# Nanobody design against a mycolicibacterial putative tail protein

The target was a putative tail protein from Mycolicibacterium sp., possibly a single domain of it.

Target sequence: MMTFKKDPGEKLDYAFDWDDDTQGPYLESGETISASAWVVPSGITEVSASYTDTITKIWLSGGTEGTSYELENTITTSEGRIVVRSFIVVVEER

Starting nanobody, numbered sequentially along the chain: QVQLQESGGGLVQPGGSLRLSCAASGDTSRINLVGWYRQAPGHQRELVAVKANRGIYAYTESVKGRFTISRDNARKMVYLQMNSLKPEDTAVYYCNAENIDYYDDDDDNFDYWGQGTQVTVSS

The two are predicted to dock like this:
Amino acid sequence: MMTFKKDPGEKLDYAFDWDDDTQGPYLESGETISASAWVVPSGITEVSASYTDTITKIWLSGGTEGTSYELENTITTSEGRIVVRSFIVVVEER
Amino acid sequence: QVQLQESGGGLVQPGGSLRLSCAASGDTSRINLVGWYRQAPGHQRELVAVKANRGIYAYTESVKGRFTISRDNARKMVYLQMNSLKPEDTAVYYCNAENIDYYDDDDDNFDYWGQGTQVTVSS
């Protein structure tokens, strides 16, 4: 599971590229995202979230120094598939 | 062990572009997170952009839409394309790579850093 570090005062725009082919894409050729939802734990703030045909984004702010937050993104695709990805944000002074 | 060397910095006018390069050497097979940070005199080092395996990335708000991080694994290179440069982007830019090889007896993250390349944006 990927882990990112964040300063409490930073606002960062995190993204998943579901069509990235580094280890094979999550989407099939021509498949797009039709819905996106995020589970955001308490203590860190979702400023906004959005998605395109292939990318989901969440803008996070805040968090308590020394705390780890697991962000979970669930998409529904144009083919009716449901796929979940997660990452961890560790809040610390940089 | 991994060693990183940045290049491509320089003096540029506002509105201009630069492409920073970061050459990695050594065993890069476990690197799963790369990034660019910058530090201006009198300021703390700040995150500019990060890119992880499997298509995960992030940008700090002040560079969103202007900067693009990319990685070429075959050539062991990390890039930062910087467009529409502003005087506020003036800083030393550092390449970062993380090796997150987590085994039961190895619970430390390993960070690798370059020595930095100066970017100066002024008329």

All structures and binding effects described here came from computation, and none was measured in an experiment.

## 1. Mutant A52T

The A52T form of the binder was predicted to grip the target less tightly. Ala52, in the nanobody's CDR2, had rested against the target's Met2 and Phe4. With threonine there, no reliable bound arrangement emerged. A larger, partly polar side chain may have suited this hydrophobic spot poorly, and the starting design remained the current lead.

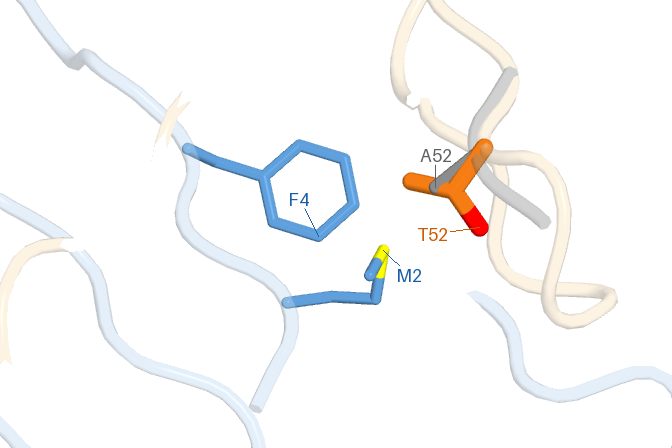
The A52T change beside target Met2 and Phe4, with the old side chain in gray, the new one in orange and target residues in blue. Each close-up shows one of several predicted models, with close polar atoms joined by dashes; a bond that most other predictions lack is treated as absent in the text.

## 2. Mutant A58V

Given A58V, the model expected improved binding. In CDR2, Ala58 had touched only the target's Tyr14, whereas valine also reached Phe4 and Leu12, plausibly filling a hydrophobic space between them. Elsewhere, binder Tyr102 picked up target contacts, while binder Tyr37 lost its hold on target Arg94. This mutant became the current lead.

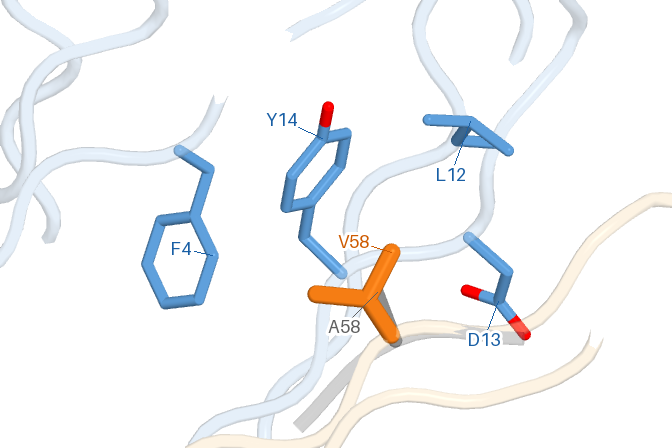
The A58V change with target Phe4, Leu12, Asp13 and Tyr14.

## 3. Mutant V58S

V58S sharply reduced predicted target engagement relative to the current lead. Valine had nestled among the target's Phe4, Leu12 and Tyr14, but the serine mutant could not be placed with confidence. Serine, being small and polar, was probably a poor partner for these nonpolar side chains. Valine stayed.

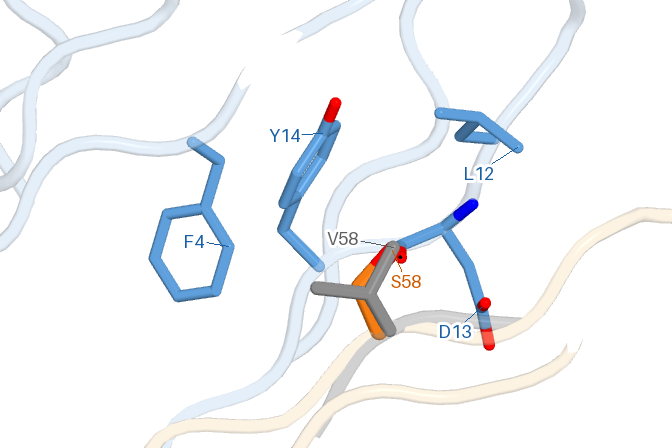
The V58S change near target Phe4, Leu12, Asp13 and Tyr14.

## 4. Mutant G55Y

The G55Y form was predicted to hold the target far less tightly. Gly55 of CDR2 had hydrogen-bonded to the target's Asp17, backbone to backbone, and tyrosine left the binding mode uncertain. Its bulky, rigid ring may have been hard to accommodate here, though without a dependable structure this remained a guess. The change was discarded.

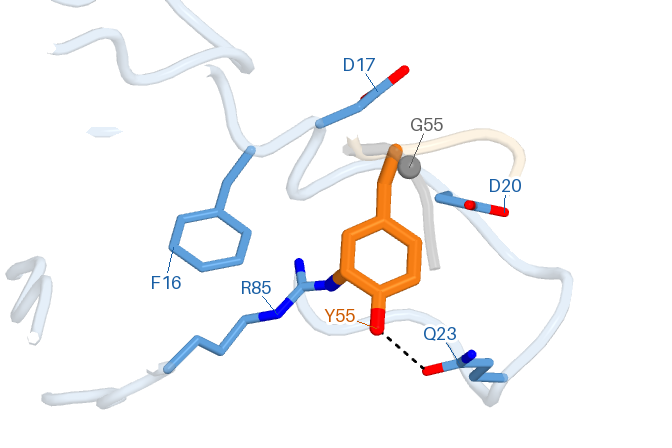
The G55Y change with target Phe16, Asp17, Asp20, Gln23 and Arg85.

## 5. Mutant I56M

With I56M, the expected binding improved. Ile56 of CDR2 had contacted the target's Met2, Phe4 and Phe16. Methionine kept both phenylalanines and exchanged Met2 for Phe87, suggesting that a longer, unbranched chain fitted this aromatic cluster better. Binder Tyr57 gained packing against target Ala15, while binder Tyr102 lost its recently acquired contacts. The current lead became I56M/A58V.

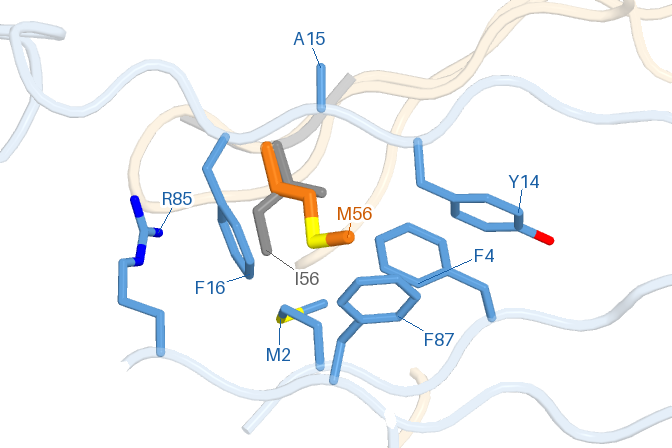
The I56M change among target residues including Met2, Phe4, Phe16 and Phe87.

## 6. Mutant V58S

The effect of V58S, now alongside Met56, was a large drop in predicted engagement. This time the structure could be interpreted: serine still touched the target's Tyr14 and hydrogen-bonded to the Asp13 backbone, but lost Phe4 and Leu12. A salt bridge also appeared between binder Glu61 and target Lys11. Such polar gains apparently could not replace hydrophobic packing, and valine was retained.

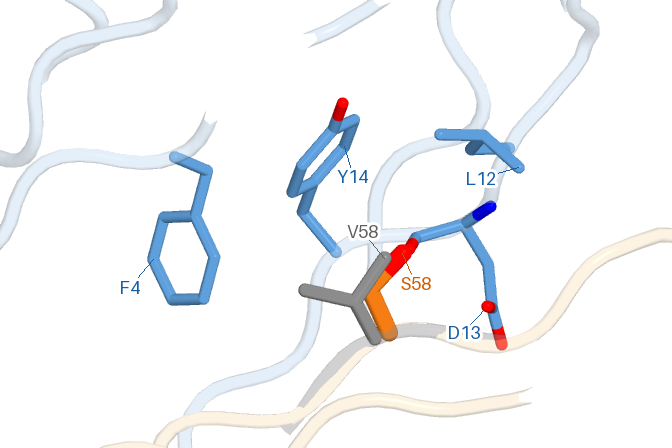
The V58S change in the Met56 background, with target Phe4, Leu12, Asp13 and Tyr14.

## 7. Mutant Y57R

The Y57R binder was predicted to grip much less tightly. Tyr57 of CDR2 had both packed against the target's Ala15 and bonded to its backbone. Arginine preserved the backbone bond but traded the packing for a salt bridge with target Asp17. Exposed charge pairs compete with water and often contribute little, so the ring was probably worth more. The current lead kept tyrosine.

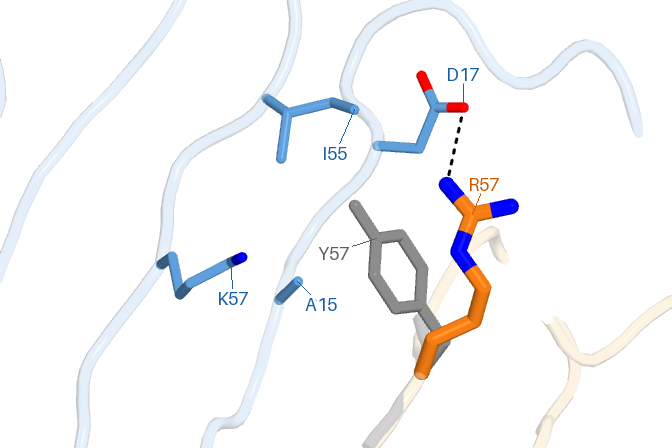
The Y57R change with target Ala15, Asp17, Ile55 and Lys57.

## 8. Mutant G55M

Given G55M, the model expected greatly improved binding. Methionine preserved the hydrogen bonds from glycine's backbone to the target's Asp17 and Asp20, and added packing against Phe16 and Trp18. Its flexible chain presumably settled where tyrosine's ring could not.

Elsewhere, binder Glu98 formed a salt bridge with target Lys5, binder Ile100 packed against that lysine, and binder Tyr37 regained target Arg94. Binder Ala52 lost contact with target Phe4. The current lead became G55M/I56M/A58V.

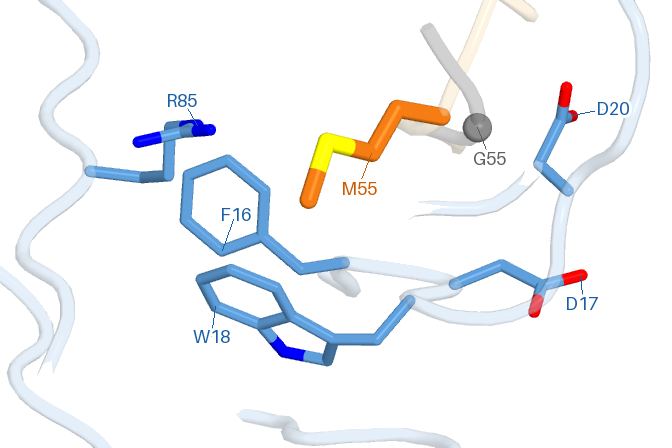
The G55M change with target Phe16, Asp17, Trp18, Asp20 and Arg85.

## 9. Mutant Y59G

Predicted engagement fell steeply with Y59G relative to the current lead. Tyr59 of CDR2 had bonded backbone to backbone with the target's Asp13, and the glycine mutant yielded no trustworthy complex. Glycine can form the same bond, but it favors strands poorly, so removing the ring may have loosened the segment presenting that backbone. Tyrosine stayed.

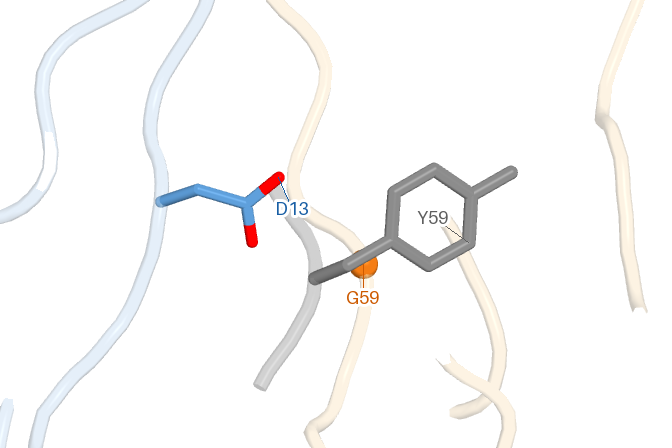
The Y59G change near target Asp13.

## 10. Mutant N53T

The N53T form was predicted to grip about as tightly as the current lead. In CDR2, asparagine and threonine alike only grazed the target's Thr22, consistent with a peripheral position. Binder Ile100 and Tyr102 lost packing against target Lys5 and Ile88, respectively, with no evident cost. The change was not carried forward.

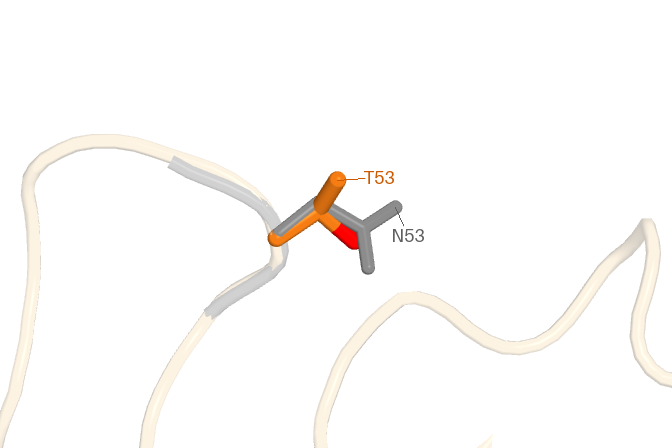
The N53T change, with no target residue close enough to be drawn.

## 11. Mutant A52Y

For A52Y, the model expected diminished binding. Alanine in the current lead touched only the target's Met2. Tyrosine also reached Thr3 and Phe4 and hydrogen-bonded to the Thr3 backbone, but binder Leu33 lost its own contact with Met2. The larger residue may have disturbed neighboring packing, outweighing what it added. Alanine was kept.

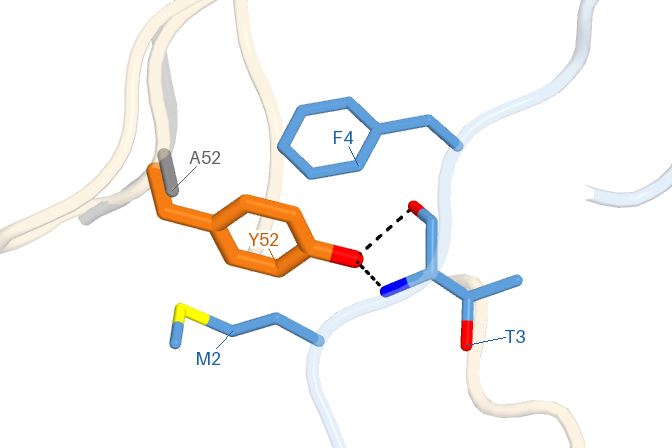
The A52Y change with target Met2, Thr3 and Phe4.

## 12. Mutant A52Q

A52Q greatly reduced predicted engagement. Glutamine kept alanine's contact with the target's Met2, added Phe4 and bonded to the Thr3 backbone, while binder Leu33 again lost Met2. A polar amide in hydrophobic surroundings may explain why it fared worse than the bigger tyrosine. Alanine remained, having outperformed each larger replacement.

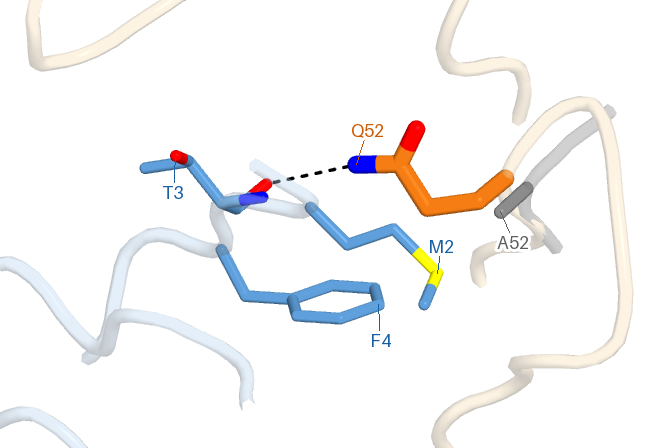
The A52Q change beside target Met2, Thr3 and Phe4.

## 13. Mutant Y103N

The Y103N binder had essentially the same predicted grip as the current lead. Tyr103, in CDR3, had merely brushed the target's Met1, and asparagine made no consistent contact. The ring therefore seemed to contribute little, and the current lead was left unchanged.

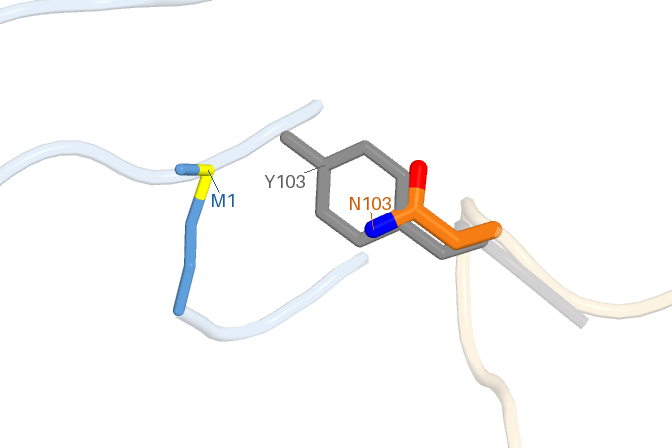
The Y103N change near target Met1.

## 14. Mutant Y59F

Given Y59F, the expected binding was diminished. Phenylalanine lacks only tyrosine's hydroxyl, and it kept the backbone bond to the target's Asp13, so the local contacts did not explain the decline. Farther away, binder Leu47 lost a hydrogen bond to target Glu10, and binder Ile100 lost target Lys5. The hydroxyl may have helped indirectly, and tyrosine was retained.

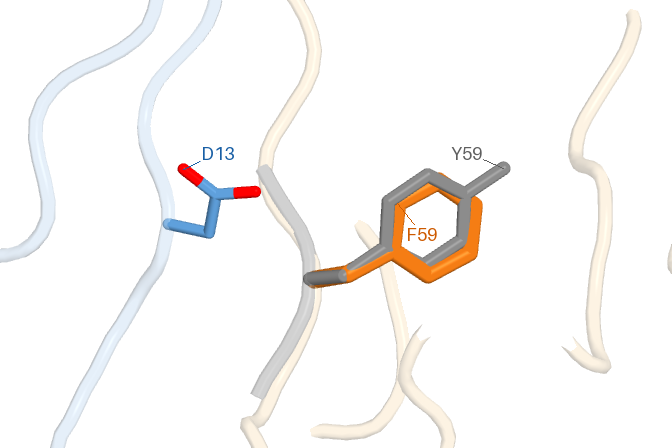
The Y59F change beside target Asp13.

## 15. Mutant Y57N

Y57N lowered predicted engagement far below that of the current lead. Like arginine, asparagine kept the backbone bond to the target's Ala15 but lost the packing against it. The salt bridge from binder Glu98 to target Lys5 also disappeared. Together, these replacements suggested that the backbone bond needed support from a ring lying across the target's strand. Tyrosine stayed.

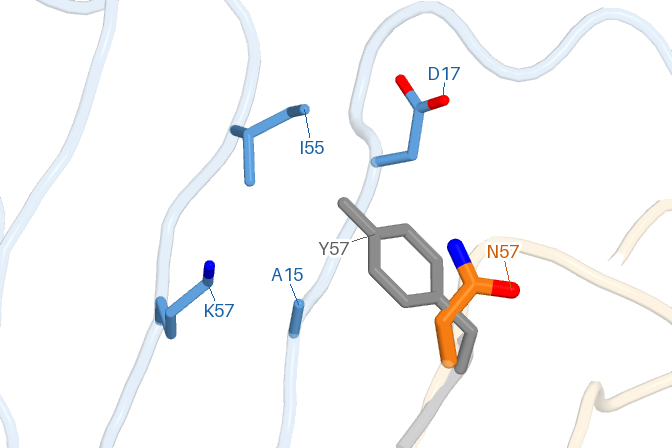
The Y57N change with target Ala15, Asp17, Ile55 and Lys57.

## 16. Mutant R54E

The R54E form was predicted to hold the target about as tightly as before. Arg54 of CDR2 had touched the target's Thr22 and Gln23 and hydrogen-bonded to the latter, whereas glutamate kept only packing against Gln23. Tolerance of a charge reversal suggested that this loop contact mattered little. The change was not adopted.

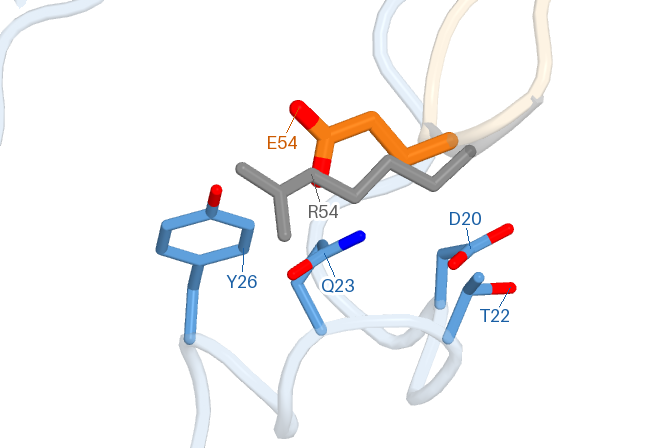
The R54E change with target Asp20, Thr22, Gln23 and Tyr26.

## 17. Mutant Y59R

With Y59R, the model expected much weaker binding. Tyrosine's backbone had paired with the target's Asp13, but arginine gave no convincing bound structure, despite carrying a charge opposite to that aspartate. Along with the glycine and phenylalanine mutants, this suggested that the ring mattered most and the hydroxyl helped further. The current lead kept Tyr59.

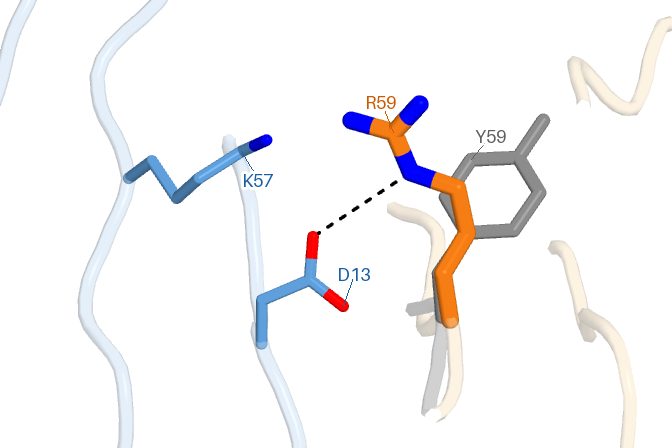
The Y59R change near target Asp13 and Lys57.

## 18. Mutant V58A

V58A, a return to the starting residue, caused a large fall in predicted engagement. Valine had contacted the target's Phe4, Leu12 and Tyr14, and with alanine the complex became uncertain. Even with both methionines present, the interface apparently depended on enough nonpolar bulk at this position. Valine was retained.

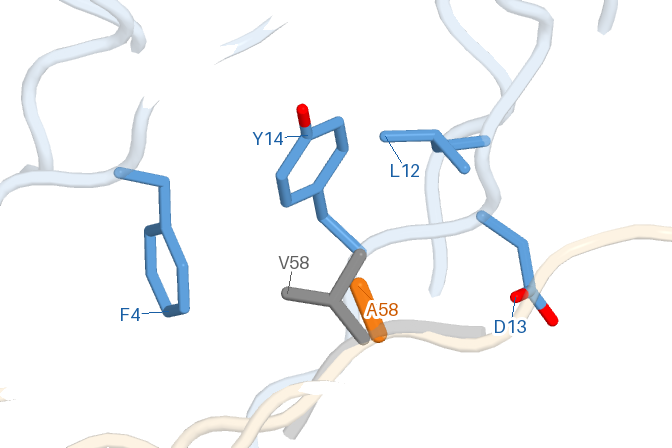
The V58A change with target Phe4, Leu12, Asp13 and Tyr14.

## 19. Mutant Y103W

The Y103W form gripped about as tightly as the current lead in the prediction. Tyrosine had only skimmed the target's Met1, and the larger tryptophan found no lasting contact. Binder Glu98 lost its salt bridge to target Lys5, and binder Tyr102 lost target Ile88, suggesting that these CDR3 interactions were dispensable. The change was not kept.

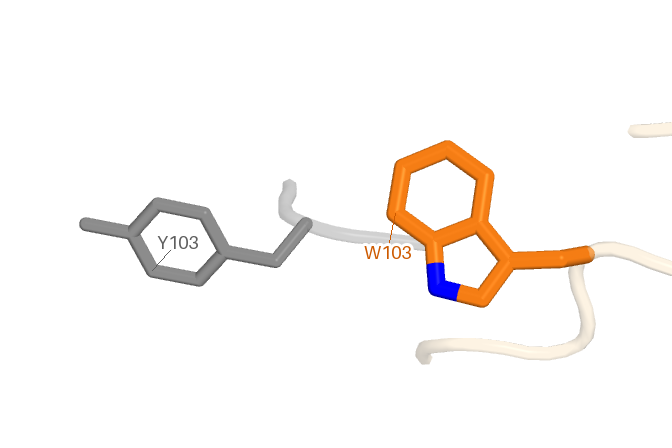
The Y103W change, with the old binder laid onto the new pose and no target residue close enough to be drawn.

## What the predictions favored

The best design overall was G55M/I56M/A58V, which had a confidently modelled interface and far better predicted binding than the start.

Final sequence: QVQLQESGGGLVQPGGSLRLSCAASGDTSRINLVGWYRQAPGHQRELVAVKANRMMYVYTESVKGRFTISRDNARKMVYLQMNSLKPEDTAVYYCNAENIDYYDDDDDNFDYWGQGTQVTVSS

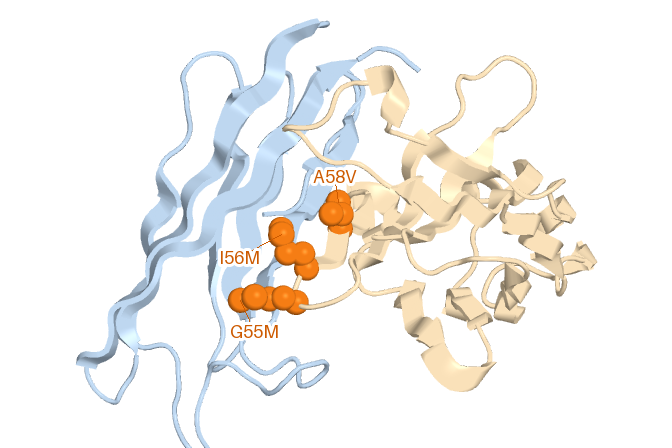
The whole final complex, with the target in pale blue, the binder in pale orange and the side chains changed by G55M/I56M/A58V as orange spheres.

The predictions favored a CDR2 that lay along the target like an added β-strand. The backbones of binder Met55, Tyr57, Tyr59 and framework Glu61 paired with target Asp17, Ala15, Asp13 and Lys11, respectively. All the improvements added or reshaped hydrophobic packing beside this pairing. Flexible methionines suited binder position 55, against target Phe16 and Trp18, and position 56, against target Phe4, Phe16 and Phe87. Valine suited position 58, against target Phe4, Leu12 and Tyr14.

The model also preferred a small alanine at binder position 52 and tyrosines at 57 and 59. Positions 53, 54 and 103 tolerated the changes tried but offered no gain. It disfavored larger residues at 52, tyrosine at 55, alanine or serine at 58, and the loss of either tyrosine. Above all, the predictions argued against giving up nonpolar packing along this strand in exchange for a hydrogen bond or salt bridge.